Stepwise mutation of a minibinder against MsrB

The target is peptide methionine sulfoxide reductase MsrB from Pseudomonadota.

Target sequence: MSNKISKTEAEWRAQLTPEQFAICREKGTERAFTGHYHDCHEPGIYRCVCCGKALFDSNTKFDSGSGWPSFWQPVQADNVATAEDRSFFMRRTEVVCADCGAHLGHVFDDGPKPTGLRYCINSASLRLDRTGKVDSPDGA

Starting binder sequence: SEELFVELAMKIFEEYLKKNKIGDSEKILELFKKYNERFIENYAKIYEKAPPEEREIILKRFKNDIPMEKEYFFQEYIEPR

Predicted structure:
């Protein structure tokens, strides 16, 4: 399946900072407690830094203690996609942007009610939109 | 309770080193402990403040997250790209 938004590596590198590219396009993980949003409590919509898709509402953000921003559900289930990530001796569920395939982080079943889920997301994959509009019609 | 999280983190890391056939020198263990100091301290604080029924889930999160920190450390210090 091709992504709804598809760009070349050169196009992504031109658009993204080196850190954003390493995390979103090369499946990196930012170091705990270093991202912009791990301790952010401001209201708004967290959007994919690559394509602008609305991913998480600040209302679902919670303090997990993990050093990464954590959410108990996305704004819409279909705005993210999951894939099994089988590293050498770990099984994790990767979370990606449904539109452009940006690596966001992982989801665990150790989260709070009501979902019991913890979306553990790299700050570098997100941009906080403080306007609060999920369906912002900027036109791409 | 910080001692609990230190012991748990070191046990997990030692098992990781053993599975990957990496020698566990005192230096590597010391760097791992220092690298995760803030992470361990933060989880210990959350655990102490939590109601008893939430402590099991907090330990589960720590275990899920400490492999992530260990993996990052491993990539930077043991198997750099």
């Amino acid at each position: 399946m091709s992504n709804k938004i598809s760009k070349t590596e050169a196009e992504w590198r031109a658009q993204l900072t080196p850190e954003q590219f390493a995390i979103c396009r090369e499946k990196g993980t930012e170091r705990a407690f270093t991202g912009h949003y791990h301790d952010c409590h401001e209201p708004g919509i967290y959007r994919c830094v690559c394509c602008g898709k609305a991913l998480f509402d600040s209302n679902t953000k919670f303090d997990s203690g993990s050093g990464w921003p954590s959410f108990w559900q996305p704004v819409q289930a279909d705005n993210v996609a999951t894939a099994e990530d089988r590293s050498f001796f770990m099984r994790r569920t990767e979370v990606v942007c449904a539109d452009c395939g940006a690596h966001l982080g992982h989801v665990f079943d150790d989260g709070p009610k009501p979902t019991g889920l913890r979306y553990c997301i790299n700050s570098a994959s997100l941009r906080l939109d403080r306007t609060g509009k999920v369906d912002s019609p900027d036109g791409a | 309770s910080e001692e609990l999280f230190v012991e748990l983190a070191m046990k997990i890391f030692e098992e990781y080193l053993k599975k990957n056939k990496i020698g566990d020198s005192e230096k590597i263990l010391e760097l791992f402990k220092k690298y995760n100091e803030r992470f361990i301290e933060n989880y210990a604080k959350i655990y102490e403040k939590a109601p008893p029924e939430e402590r099991e889930i907090i330990l589960k999160r720590f275990k899920n997250d400490i492999p992530m920190e260990k993996e990052y450390f491993f990539q930077e210090y043991i198997e750099p790209r």

All structures and effects described here are model predictions, and none has been checked by experiment.

Step 1. F39T+N42R+N64I+E71V is predicted to bind much worse than the starting design. In that parent, binder F39 and N42 lie against target F33, N64 hydrogen-bonds to target D110, and E71 forms a salt bridge with target R92. The variant cannot be placed reliably, perhaps because it shrinks one hydrophobic contact and removes two polar partners at once.

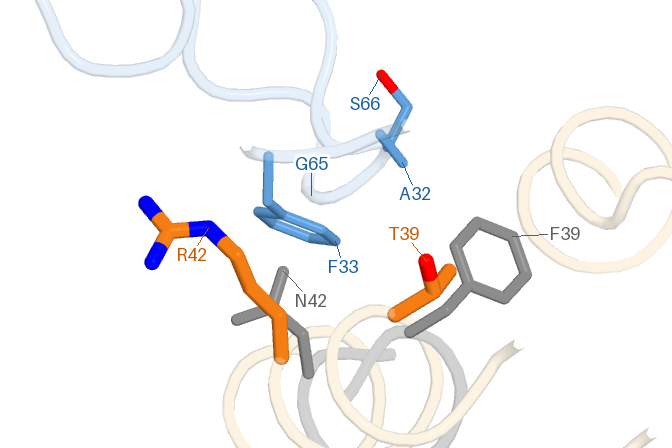
N42R and F39T near target F33, G65 and S66, with old side chains in gray, new ones in orange and target residues in blue. Here and below, any dashes link polar atoms that lie close in one sampled model; the description keeps to bonds found in a majority of the models.

Step 2. R61Y+E71R is a far poorer predicted binder, with no dependable docked position. The parent's R61, in helix 3, donates a hydrogen bond to the backbone of target D110, which tyrosine may not reproduce. E71R also puts a positive charge where an acid paired with target R92.

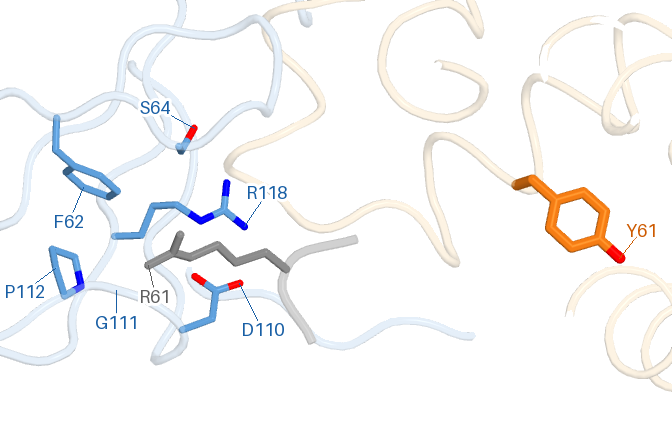
R61Y overlaid on the parent's pose, near target D110 and R118.

Step 3. Y16F+F39L+N42T+M68L is predicted to boost binding and becomes the parent. Binder F16 still meets target F89, L39 keeps target F33 and S66, and T42 rests on target F33 and G65 without the former hydrogen bond. L68 gives up methionine's contacts with target W68 and F108, and the E71 salt bridge lapses. These contacts do not explain the gain.

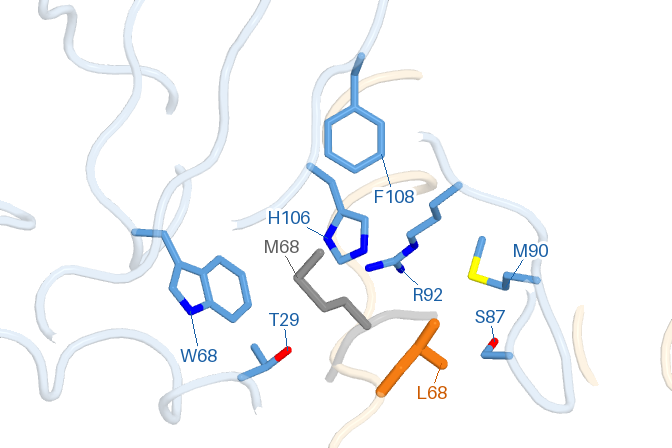
M68L among target W68, R92, H106 and F108.

Step 4. R38E+Y43K+K70I is predicted to bind much better and is carried forward. In helix 2, Y43 lay against target G65 and S66, whereas K43 touches target F33 and hydrogen-bonds to the S66 backbone. A flexible donor may suit this loop's exposed carbonyls. Binder residue 38 loses its contact with target F33, and residue 70 has no stable partner before or after. No mutation can be credited alone.

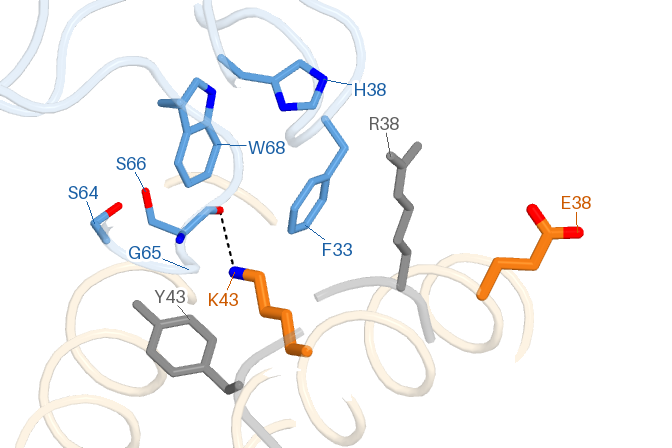
Y43K and R38E near target F33, G65 and S66.

Step 5. I46V+D65E+E71T+Q75E is predicted to diminish binding sharply, leaving the binder's position uncertain. The parent's D65 sits against target W68 and pairs with R118, a geometry that a longer acid could upset. Threonine cannot keep the salt bridge to target R92, which E71 again makes in this parent, and valine shortens the side chain facing target F33 and G65.

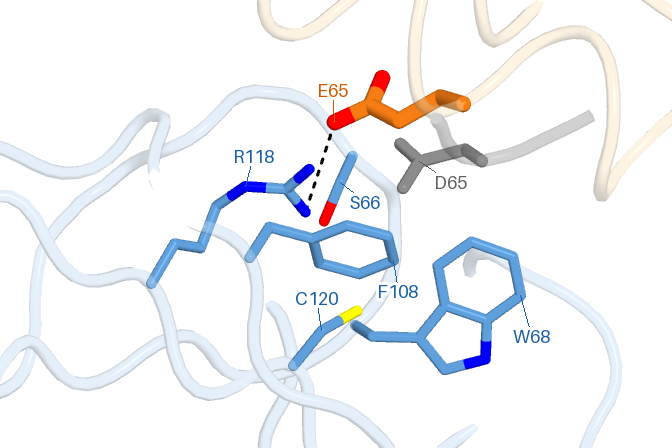
D65E beside target W68 and R118.

Step 6. L39W+I57W+K60N gives a much poorer predicted binder. Binder W39 touches target F33 just as leucine did, so its bulk adds no partner. In helix 3, I57 and K60 both lay against target D110, but their replacements only graze it. Neutral N60 also loses the salt bridge to target D109, probably loosening the hold on this acidic loop.

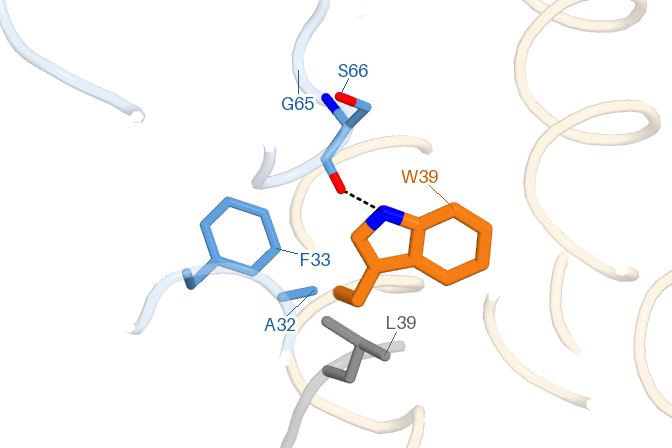
L39W near target F33 and S66.

Step 7. K43L+R61P+D65N+P67N is predicted to bind far worse, and no reliable complex emerges. The mutations remove the side chains that hydrogen-bond to the backbone of target S66 (binder K43) and of target S64 and D110 (binder R61). They also neutralize the partner of target R118 and replace the proline lying on target M90. The new proline at 61 may distort helix 3.

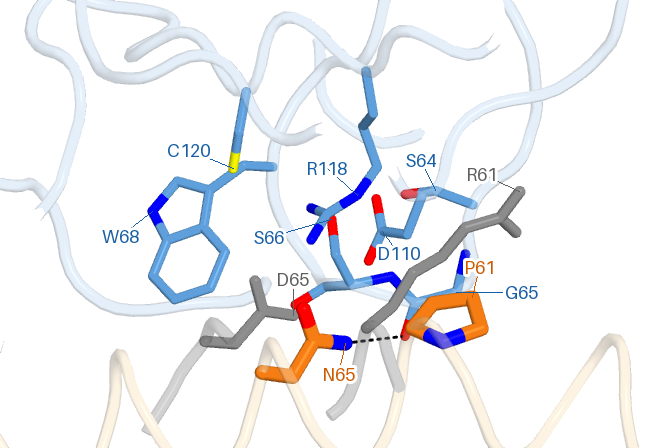
R61P and D65N near target S64, W68, D110 and R118.

Step 8. With F16W+K19E+I57F+L68W, predicted binding is much worse and the docking is unresolved. The parent's F16 and K19, in helix 1, cover target F88, M90 and F89, while I57 meets target D110 and L68 meets target T29 and W68. Three larger aromatic side chains at occupied sites may crowd the interface.

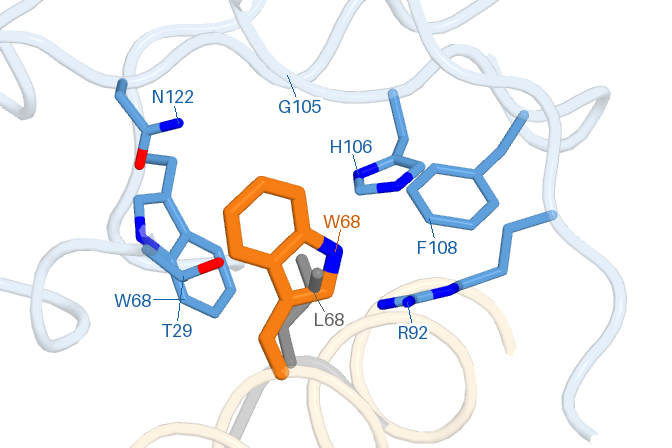
L68W overlaid on the parent's pose, near target T29, W68, H106 and F108.

Step 9. K19R+Y35L+I46W+Q75R is a better predicted binder and replaces the parent. Binder I46 touched target F33 and G65, whereas W46 spreads over target D63, S64 and G65. A broad ring plausibly suits this stretch of small residues. R75 settles against target G28, which glutamine only brushed, and L35 keeps tyrosine's contacts with target R31. R19 largely withdraws from target F89 and K43 loses its bond to the S66 backbone, but the combination improves regardless.

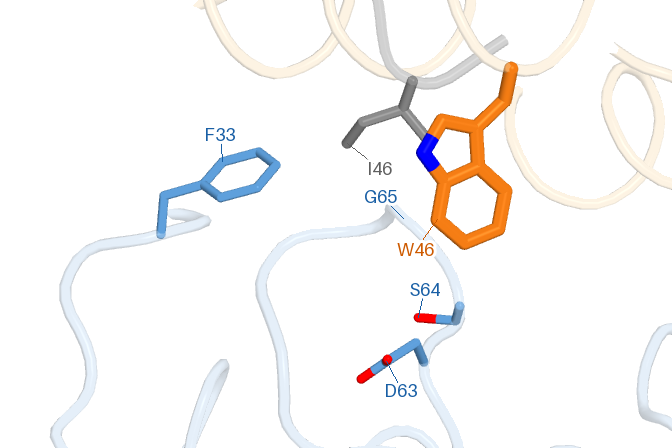
I46W beside target D63, S64 and G65.

Step 10. R19K+K43Y+Y72F is predicted to diminish binding greatly. Binder K19 regains target F89, and F72 stays on target R31. The clearer loss is at binder position 43, where the parent's lysine now hydrogen-bonds to target S66 and the S64 backbone. Tyrosine touches the loop but makes neither bond, and binder D65 also loses its bond to S66. Together with step 4, this suggests that lysine suits the site better.

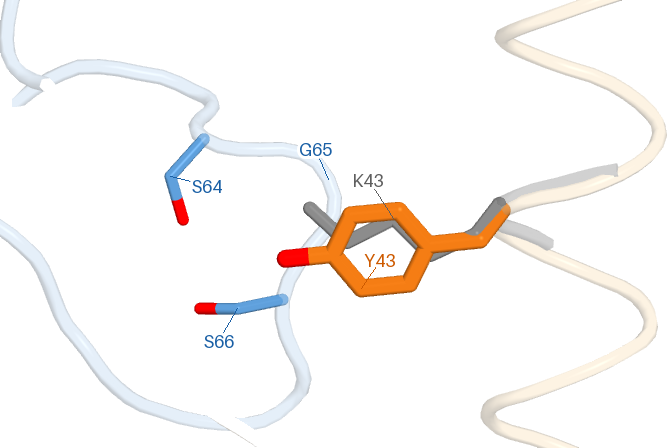
K43Y beside target S64, G65 and S66.

Step 11. E38P+L39D+P67Y+E71Q is predicted to bind worse. Binder P38 leaves target F33 and may disturb helix 2, while D39 sets a charge against that ring and loses target S66. Y67 touches target M90 as proline did. Q71 hydrogen-bonds to target K27, T29 and R92, but cannot form the salt bridge.

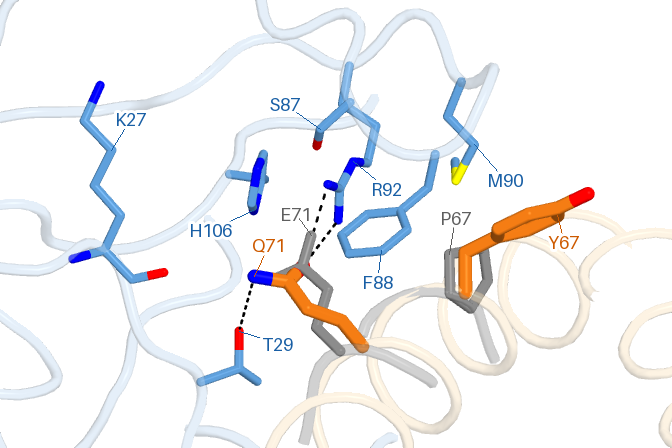
E71Q and P67Y near target K27, T29, M90 and R92.

Step 12. L68N+E69R is a much poorer predicted binder. The parent's L68 contacts target W68, H106 and F108. Asparagine keeps only W68, and its new hydrogen bond to target R92 probably compensates poorly for the lost ring contacts. Binder R69 remains against target A32 and W68 but drops glutamate's hydrogen bond to the A32 backbone.

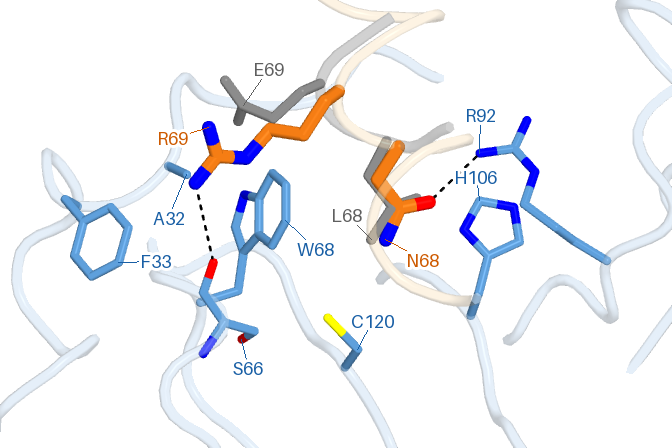
L68N and E69R near target A32, W68, R92 and H106.

Step 13. N20L+D24N+K43Y+W46R is predicted to diminish binding. Binder L20 keeps target F89, and residue 24 stays clear of the interface. R46 gains a salt bridge to target D63 but covers less of the loop than tryptophan, and Y43 again lacks lysine's hydrogen bonds. The added charge pair seems not to offset these losses.

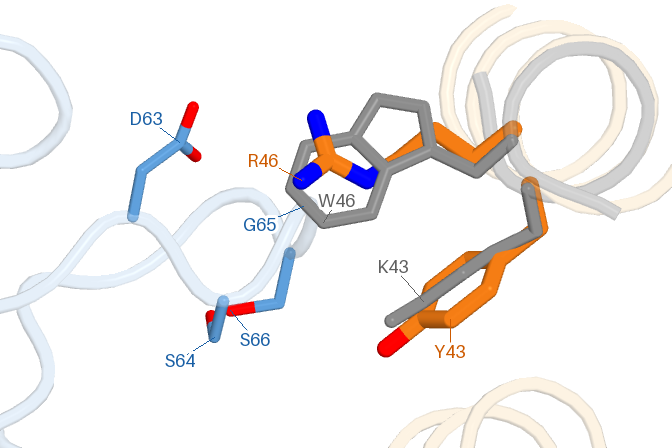
W46R and K43Y beside target D63, S64, G65 and S66.

Step 14. E69Q+E71D is predicted to bind better and becomes the parent. Binder D71 keeps the salt bridge to target R92 and, unlike glutamate, is not close to the like-charged target D85. Relief of that repulsion may outweigh its lost contacts with target T29 and F88. Binder Q69 stays on target W68 while releasing A32, and its contribution cannot be separated.

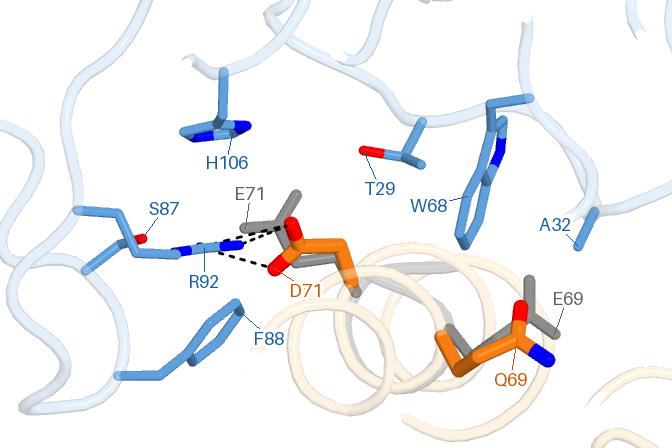
E71D and E69Q near target T29, A32, W68 and R92.

Step 15. For E38Q+L39W+D71T, the prediction is far worse binding. Binder T71 only skims target R92, ending the salt bridge, and Q38 leaves target F33. W39 adds a hydrogen bond to the target S66 backbone, but binder L35 and T42 lose their contacts with target R31 and G65. Tryptophan may be too large for this part of helix 2, consistent with step 6.

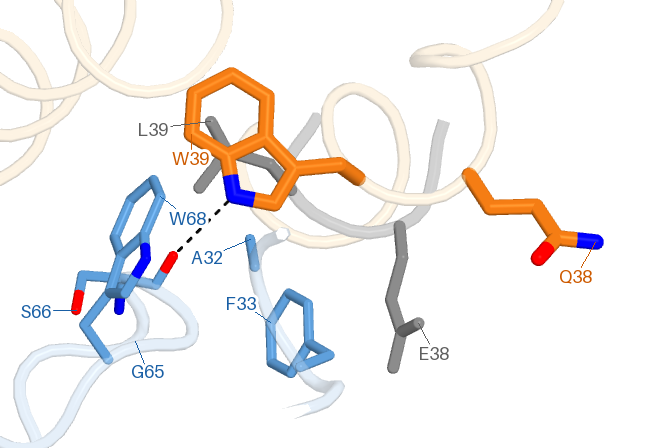
L39W and E38Q near target F33, G65 and S66.

Step 16. F16S+E38L+P67N+D71G is a poorer predicted binder. Small, polar S16 hardly reaches target F88, which phenylalanine lay against, while L38 retains target F33. Binder N67 keeps target M90 but loses R92, and G71 has no side chain to pair with that arginine. Lost packing and charge pairing may both contribute.

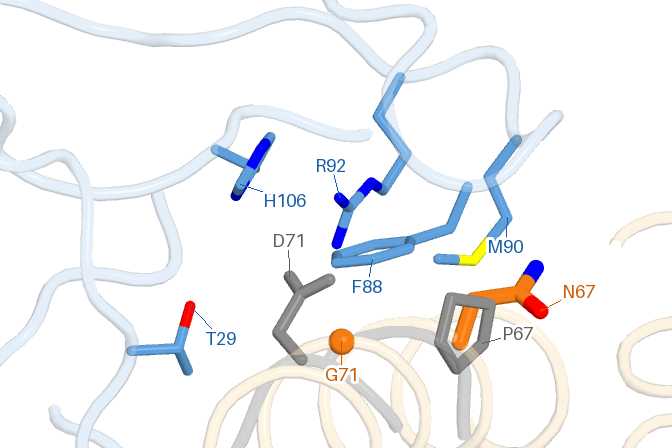
D71G and P67N near target F88, M90 and R92.

The best design is the step 14 variant, which accumulates the mutations of steps 3, 4, 9 and 14. It is predicted to bind far better than the starting design, and its interface is modelled with confidence.

Final binder sequence: SEELFVELAMKIFEEFLKRNKIGDSEKILELFKKLNEELIETKAKWYEKAPPEEREIILKRFKNDIPLQIDYFFREYIEPR

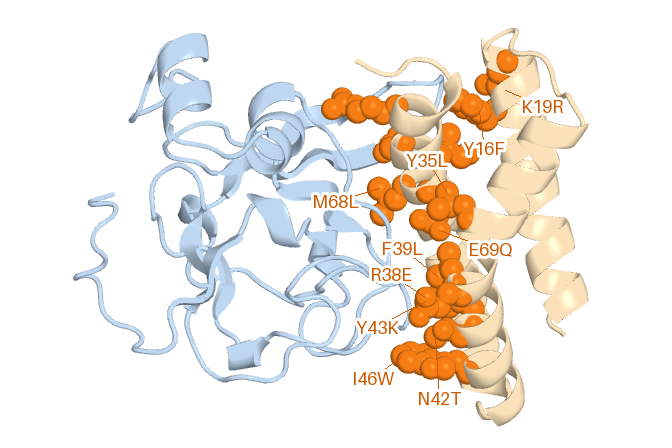
The final complex, with the target in pale blue, the binder in pale orange and side chains that differ from the start as orange spheres.

Because mutations always came in groups, preferences at single positions are inferences. On helix 3, the predictions favor leucine at 68 against target W68, H106 and F108, with complementary charges around it: K60 for target D109, D65 for target R118, and an acid at 71 for target R92, preferably the shorter aspartate. Binder I57, R61 and N64 hold target D110 through packing and hydrogen bonds, and P67 rests on target M90 and R92.

On helix 2, the predictions favor a medium-sized hydrophobic residue at 39 against target F33, a lysine donor at 43 for target S64 and S66, and a broad aromatic ring at 46 over target D63 to G65. On helix 1, they favor phenylalanine at 16 against target F88.

The predictions disfavor combinations that remove the acid at binder position 71, put tryptophan at 39 or 57, return tyrosine to 43, replace L68 with a polar or much larger residue, or introduce proline at helical positions 38 or 61.